# Reading an antibody interface with ribosomal protein uL29, mutation by mutation

The target is large ribosomal subunit protein uL29 from Alphaproteobacteria: MKATDMRGMSVEGLRKYILDGRQEMMNLRFQRANLVLNNTARMRQLKKEIARAKTIINEKKLSGEAA

The starting binder is an antibody Fv, with heavy-chain and light-chain variable domains: VH: QVQLVQSGAEVKKPGSSVKVSCKASGGTYKQYIIGWVRQAPGQGLEWVGSVFPPLNVTNYARKFQGRVTITADKSSNIAYMELTSLRFEDTAVYYCARHDIRFSVESDNDDHFSFEVWGQGTTVTVSS VL: QSALTQPPSASGSPGQSVTISCTGTYNDVGNLDSVSWYQQHAGKVPKLMIFEVSKRPSGVPDRFSGSKSGNTASLTVSGLQAEDEADYYCSSGALLKLLMVFGGGTKLTVL

The site of interest is mostly helical. It includes the target's charged R15, R22, R29 and K54, polar Q23, N27, Q31 and N34, and nonpolar I18, L19, M26, F30 and A33, along with V36 in a loop.

Every structure and effect described here is computed, not measured. Each round compares a variant with the reference, meaning the best design so far. Residues are numbered sequentially along each chain, not by an antibody scheme.

## Round 1: light-chain K55R

Imagine the starting design with only light-chain K55R changed. How would its affinity compare?

Result: Predicted affinity is roughly unchanged.

This mutation trades one positive side chain for another in CDR-L2. Neither the starting design nor the variant can be placed on the target with confidence, so there are no reliable contacts to compare. The starting design remains the reference.

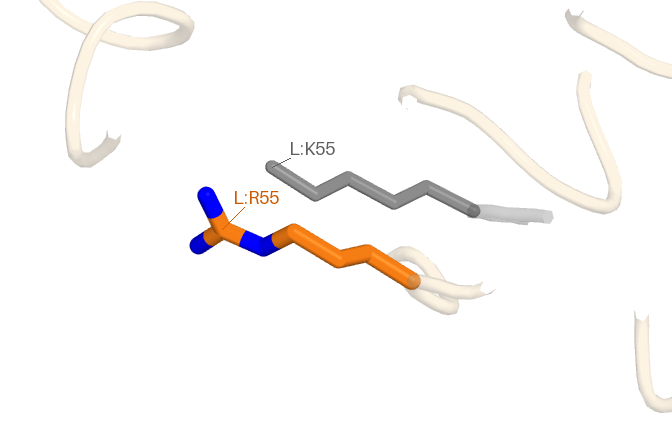
Light-chain K55R, with the old side chain in gray and the new in orange; target residues, blue in these close-ups, are too distant to appear here. Only one of the repeated predictions is pictured each time, with dashes for its possible hydrogen bonds; some don't hold up in repeat predictions, and the text doesn't count them.

## Round 2: light-chain L95I

Can you tell whether light-chain L95I affects binding?

Result: It doesn't appear to in the prediction.

Isoleucine keeps leucine's size and hydrophobicity at this CDR-L3 position but branches closer to the backbone. The binder's placement is still uncertain, so this says little about what the position prefers in a formed interface. The leucine stays.

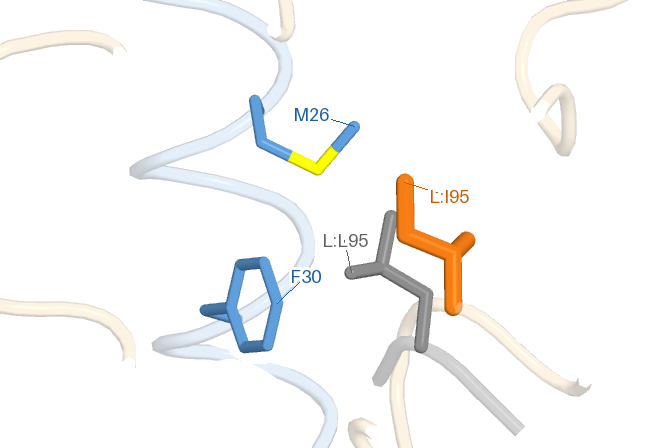
Light-chain L95I, shown with target M26 and F30.

## Round 3: heavy-chain F103L

Is the heavy-chain F103L variant predicted to bind more strongly?

Result: No, its predicted binding is comparable.

An aromatic ring in CDR-H3 gives way to a smaller aliphatic side chain. With either one, the model finds no convincing arrangement for the complex, and the mutation is not carried forward.

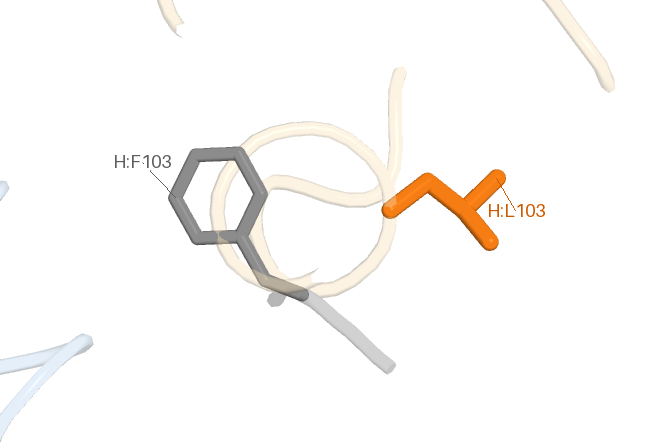
Heavy-chain F103L, with the earlier binder laid onto the variant's pose and no target residue near enough to draw.

## Round 4: heavy-chain L55V

Does the binder bind the target better with heavy-chain L55V?

Result: Yes, it is predicted to bind far better.

Where the leucine version has no dependable placement, the variant docks in a defined way, with the CDR-H2 valine resting against target N27 and Q31. Those residues lie about one helical turn apart, on the same face.

Valine is one carbon smaller than leucine and branches next to the backbone. A plausible reading is that this compact shape lets the loop sit close to the helix, though a leucine clash cannot be confirmed without a reliable earlier structure. This variant becomes the reference.

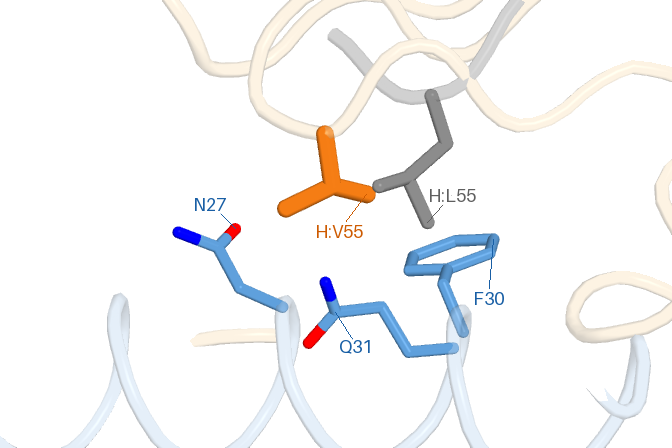
Heavy-chain L55V, shown with target N27, F30 and Q31.

## Round 5: light-chain L96G

Picture a binder that differs from the reference only by light-chain L96G. How would its affinity compare?

Result: Predicted affinity is far lower.

In the reference, this CDR-L3 leucine lies against target R29 and F30 and makes a backbone hydrogen bond to target N34. With glycine, the complex is no longer modelled with confidence. Glycine removes the packing surface and loosens the backbone, so it may compromise both kinds of contact at once. The leucine is retained.

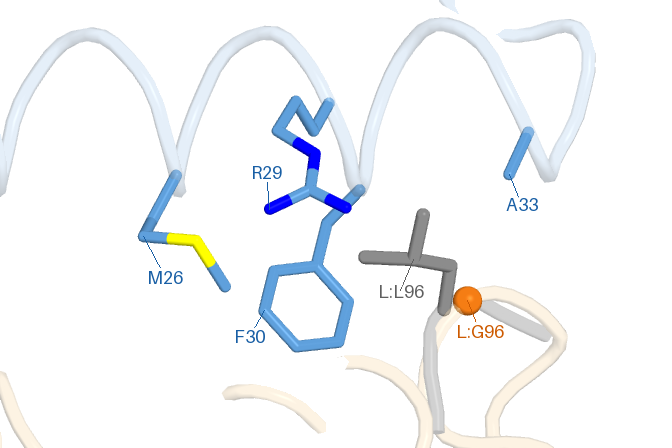
Light-chain L96G, drawn on the reference's pose with target M26, R29, F30 and A33.

## Round 6: light-chain L99I

Does light-chain L99I affect how the binder binds?

Result: It doesn't seem to; predicted binding is about the same.

Although it also belongs to CDR-L3, this position makes no consistent contact with the target as either leucine or isoleucine. That probably explains why a conservative swap matters so little. The reference is unchanged.

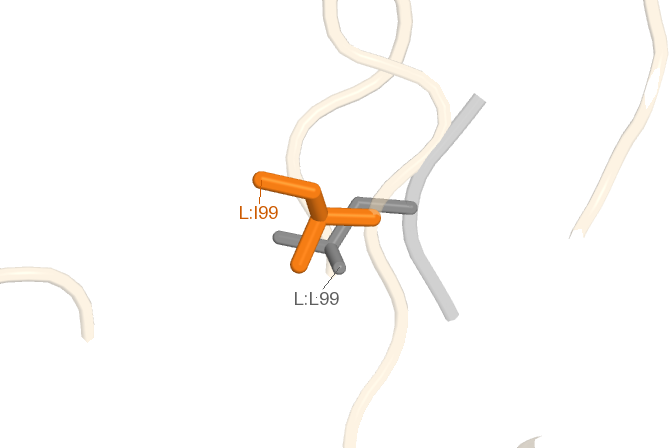
Light-chain L99I, with no target residue close enough to show.

## Round 7: heavy-chain V57F + light-chain L95A + light-chain L96G

Is the variant with heavy-chain V57F + light-chain L95A + light-chain L96G predicted to bind more strongly?

Result: No, it is predicted to bind far more weakly.

All three original residues touch the target. Heavy-chain V57 in CDR-H2 meets target Q31 and N34, light-chain L95 meets target F30, and light-chain L96 engages target R29, F30 and N34. The variant has no trustworthy docking arrangement.

Light-chain L96G causes a large predicted loss alone and could be enough to explain this one. The effects of the bulkier phenylalanine and smaller alanine cannot be separated from it. None of the three is kept.

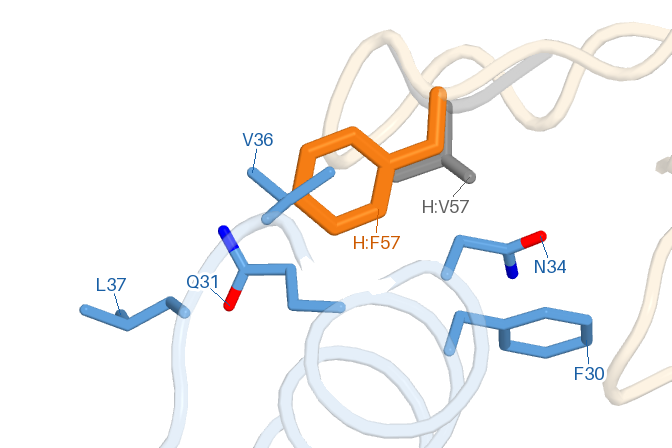
Heavy-chain V57F, drawn on the reference's pose with target F30, Q31, N34, V36 and L37.

## Round 8: heavy-chain V105L

Does the binder bind better with heavy-chain V105L?

Result: No, modelled binding is about the same.

Valine and leucine at this CDR-H3 position both lean on target R22 and M26. Methionine and the hydrocarbon stem of arginine offer flexible packing surfaces that may accommodate either size. The extra carbon finds no new partner, and the valine stays.

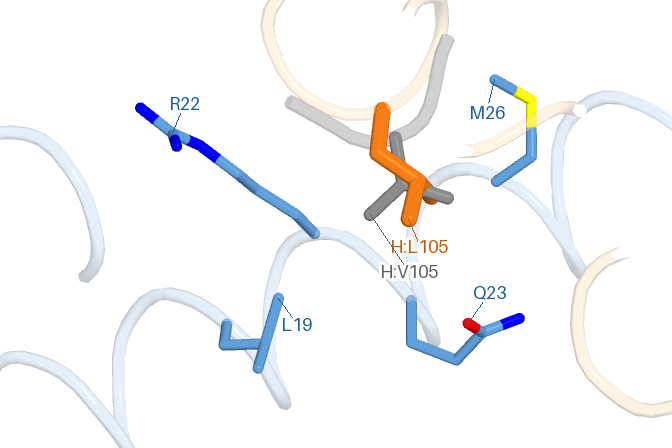
Heavy-chain V105L, shown with target L19, R22, Q23 and M26.

## Round 9: light-chain L98I

Suppose the only change is light-chain L98I. How would affinity compare with the reference?

Result: Predicted affinity is comparable.

This CDR-L3 residue touches target F30 before and after the mutation. The ring seems to accept either branching pattern in a hydrophobic neighbor of this size. The reference keeps its leucine.

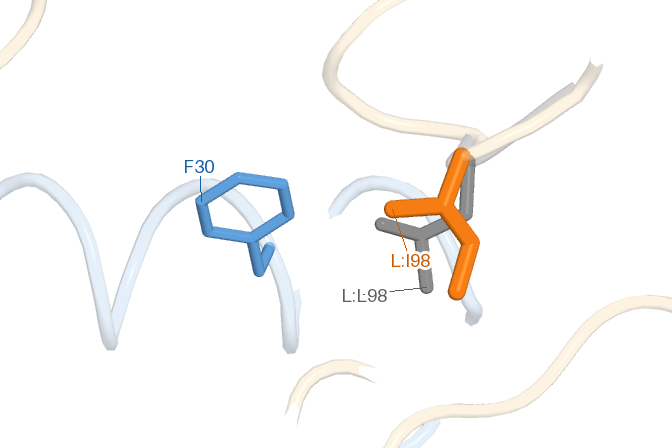
Light-chain L98I, shown with target F30.

## Round 10: heavy-chain I33M

Can you tell whether heavy-chain I33M affects binding?

Result: It doesn't appear to change predicted binding strength.

Methionine preserves the contact that this CDR-H1 isoleucine makes with target F30. The binder shifts, bringing heavy-chain Q31, F52 and F103 against target M26. These added contacts bring no clear benefit, and the contacts alone do not explain why. The mutation is not carried forward.

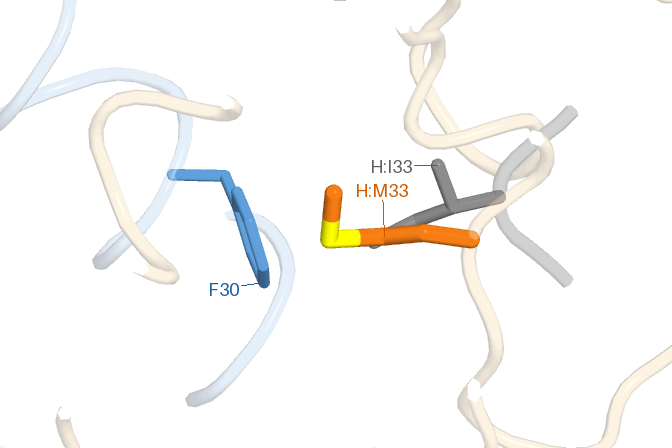
Heavy-chain I33M, shown with target F30.

## Round 11: heavy-chain Q31M

Is the heavy-chain Q31M variant predicted to bind more strongly?

Result: Yes, the prediction is for stronger binding.

The original CDR-H1 glutamine forms a hydrogen bond to target Q23. Methionine gives up that bond and instead nestles against target Q23 and M26. Elsewhere, heavy-chain E106 gains a backbone hydrogen bond to target R22.

An exposed hydrogen bond often contributes little because water competes for both partners. Covering the target's nonpolar M26 with a flexible hydrophobic side chain may be worth more, and the new CDR-H3 bond may help too. Heavy-chain Q31M joins L55V in the reference.

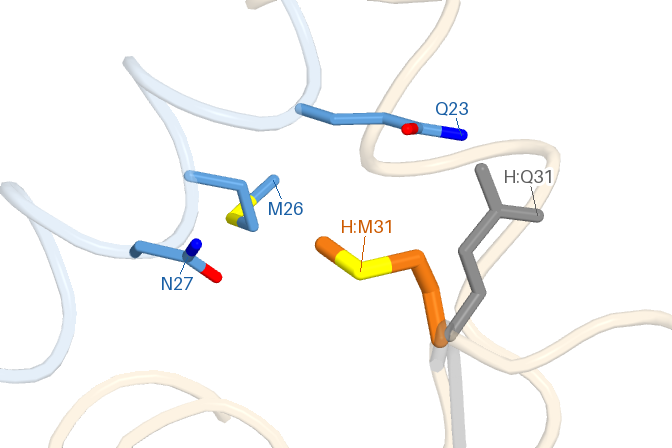
Heavy-chain Q31M, shown with target Q23, M26 and N27.

## Round 12: light-chain L98G

Does the binder bind better with light-chain L98G?

Result: No, it is predicted to bind worse.

Glycine loses the leucine's contact with target F30, and the heavy-chain contacts rearrange too. Heavy-chain F103 picks up target R22, Q23 and M26, while heavy-chain V57 loses target Q31 and heavy-chain V105 loses its packing against target R22 and Q23.

Since isoleucine is tolerated here, the position seems to need hydrophobic bulk more than one exact shape. Glycine's flexibility could add to the cost. The leucine stays.

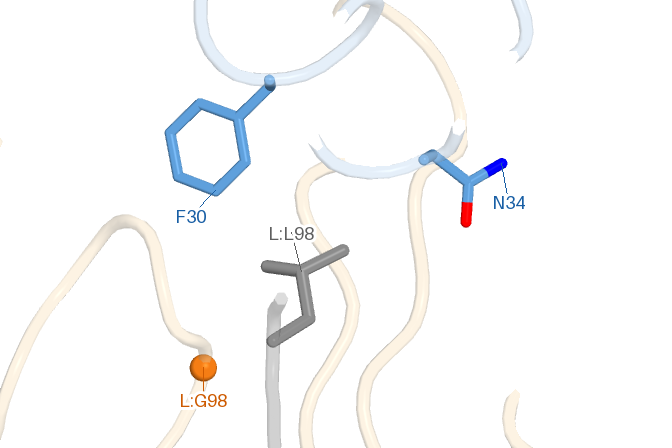
Light-chain L98G, shown with target F30 and N34.

## Round 13: heavy-chain I33A + heavy-chain D111T + light-chain L96S

Imagine the reference with heavy-chain I33A + heavy-chain D111T + light-chain L96S. How would its affinity compare?

Result: Predicted affinity is far lower.

Beforehand, heavy-chain I33 touches target F30, heavy-chain D111 in CDR-H3 only grazes target R29, and light-chain L96 contacts both while hydrogen bonding to target N34. Afterward, the binder cannot be positioned reliably.

Two hydrophobic neighbors of target F30 shrink together, and a negative charge near target R29 disappears. The glycine result at light-chain position 96 makes the small, polar serine a reasonable suspect, but this round isolates no single cause. All three mutations are dropped.

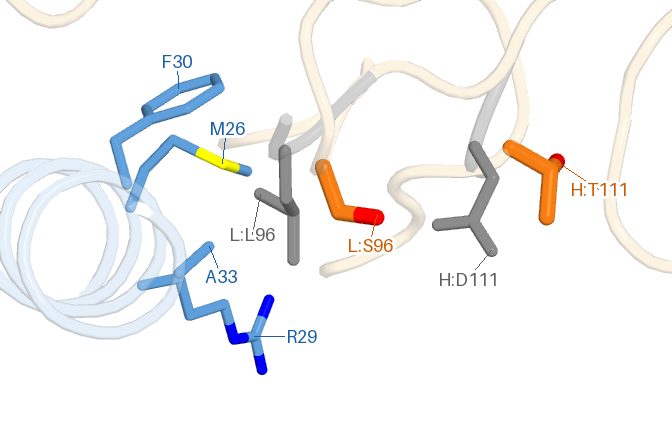
Light-chain L96S and heavy-chain D111T, shown with target M26, R29, F30 and A33.

## Round 14: heavy-chain I33L

Does heavy-chain I33L make a difference to binding?

Result: Apparently not; predicted binding stays about level.

Unlike isoleucine, leucine makes no lasting contact with target F30. Heavy-chain M31 also loses target M26, and heavy-chain E106 loses its backbone hydrogen bond to target R22, while heavy-chain D108 gains a salt bridge to that arginine.

The gains and losses may offset one another. Either way, a direct contact from heavy-chain position 33 looks dispensable. The reference keeps its isoleucine.

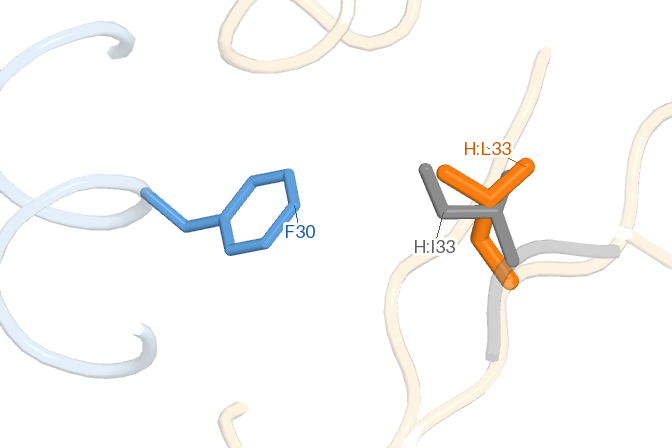
Heavy-chain I33L, shown with target F30.

## Round 15: heavy-chain V57L + S107N + F113E

Is the heavy-chain V57L + S107N + F113E variant predicted to bind more strongly?

Result: Yes, it is predicted to bind more tightly.

Heavy-chain L57 keeps valine's contacts with target Q31 and N34 and, being longer, also reaches target F30. In CDR-H3, heavy-chain N107 makes a backbone hydrogen bond to target R22, where serine has no regular partner. Heavy-chain position 113 has no persistent target contact as either phenylalanine or glutamate.

The loop's packing also changes, with heavy-chain F103 taking over from V105 against target R22, Q23 and M26. Fuller coverage of target F30 and a better-seated CDR-H3 are both plausible explanations, but no one mutation can take the credit. All three are carried forward.

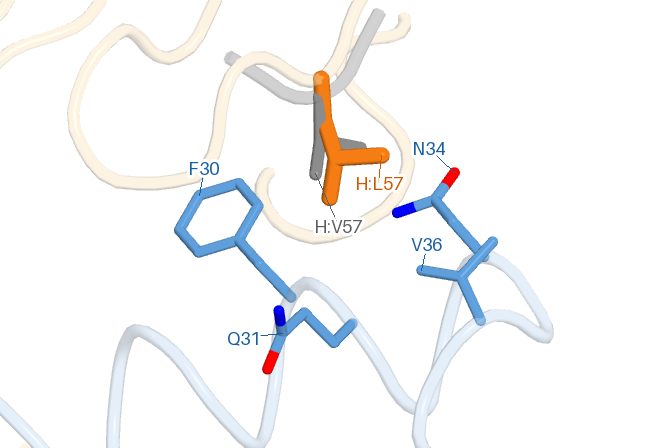
Heavy-chain V57L, shown with target F30, Q31, N34 and V36.

## The resulting design

The best design overall carries heavy-chain Q31M + L55V + V57L + S107N + F113E, with the light chain unchanged. It has a confidently modelled interface and is predicted to bind far better than the starting design.

Its sequence is: VH: QVQLVQSGAEVKKPGSSVKVSCKASGGTYKMYIIGWVRQAPGQGLEWVGSVFPPVNLTNYARKFQGRVTITADKSSNIAYMELTSLRFEDTAVYYCARHDIRFSVENDNDDHESFEVWGQGTTVTVSS VL: QSALTQPPSASGSPGQSVTISCTGTYNDVGNLDSVSWYQQHAGKVPKLMIFEVSKRPSGVPDRFSGSKSGNTASLTVSGLQAEDEADYYCSSGALLKLLMVFGGGTKLTVL

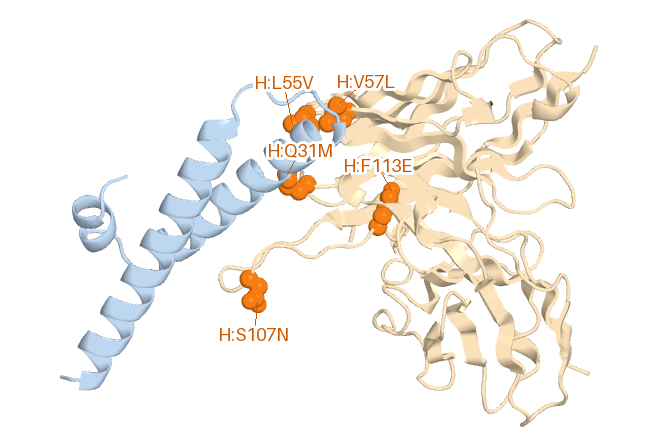
The whole final complex, with the target in pale blue, the binder in pale orange and the side chains that differ from the start as orange spheres.

## What this target wants from a binder

The predictions favor a hydrophobic enclosure around target F30, built from heavy-chain F52, L57 and I101 and light-chain L95, L96 and L98. Light-chain L96 also reaches target R29 and A33 and makes a backbone hydrogen bond to target N34. Leucine is the favored residue among those tried there, whereas light-chain position 98 accepts leucine or isoleucine.

Along the same helix, the predictions favor compact valine over leucine at heavy-chain position 55, against target N27 and Q31. They also favor methionine over glutamine at heavy-chain position 31, against target Q23 and M26. Both preferences are isolated by single mutations.

CDR-H3 supplies a mix of packing and polar contacts in the final model. Heavy-chain F103 covers target R22, Q23 and M26, and heavy-chain V105 lies against target R15, I18 and L19. Acidic heavy-chain E106 and D108 form salt bridges with target R15 and R22, respectively, and several backbone hydrogen bonds converge on target R22. The individual worth of these contacts is largely untested.

The predictions argue against glycine at light-chain position 96 or 98, and suggest caution about shrinking several neighbors of target F30 at once. They favor keeping hydrophobic bulk around that ring, fitting side-chain length to the helix beside it, and offering polar partners to the target's arginines.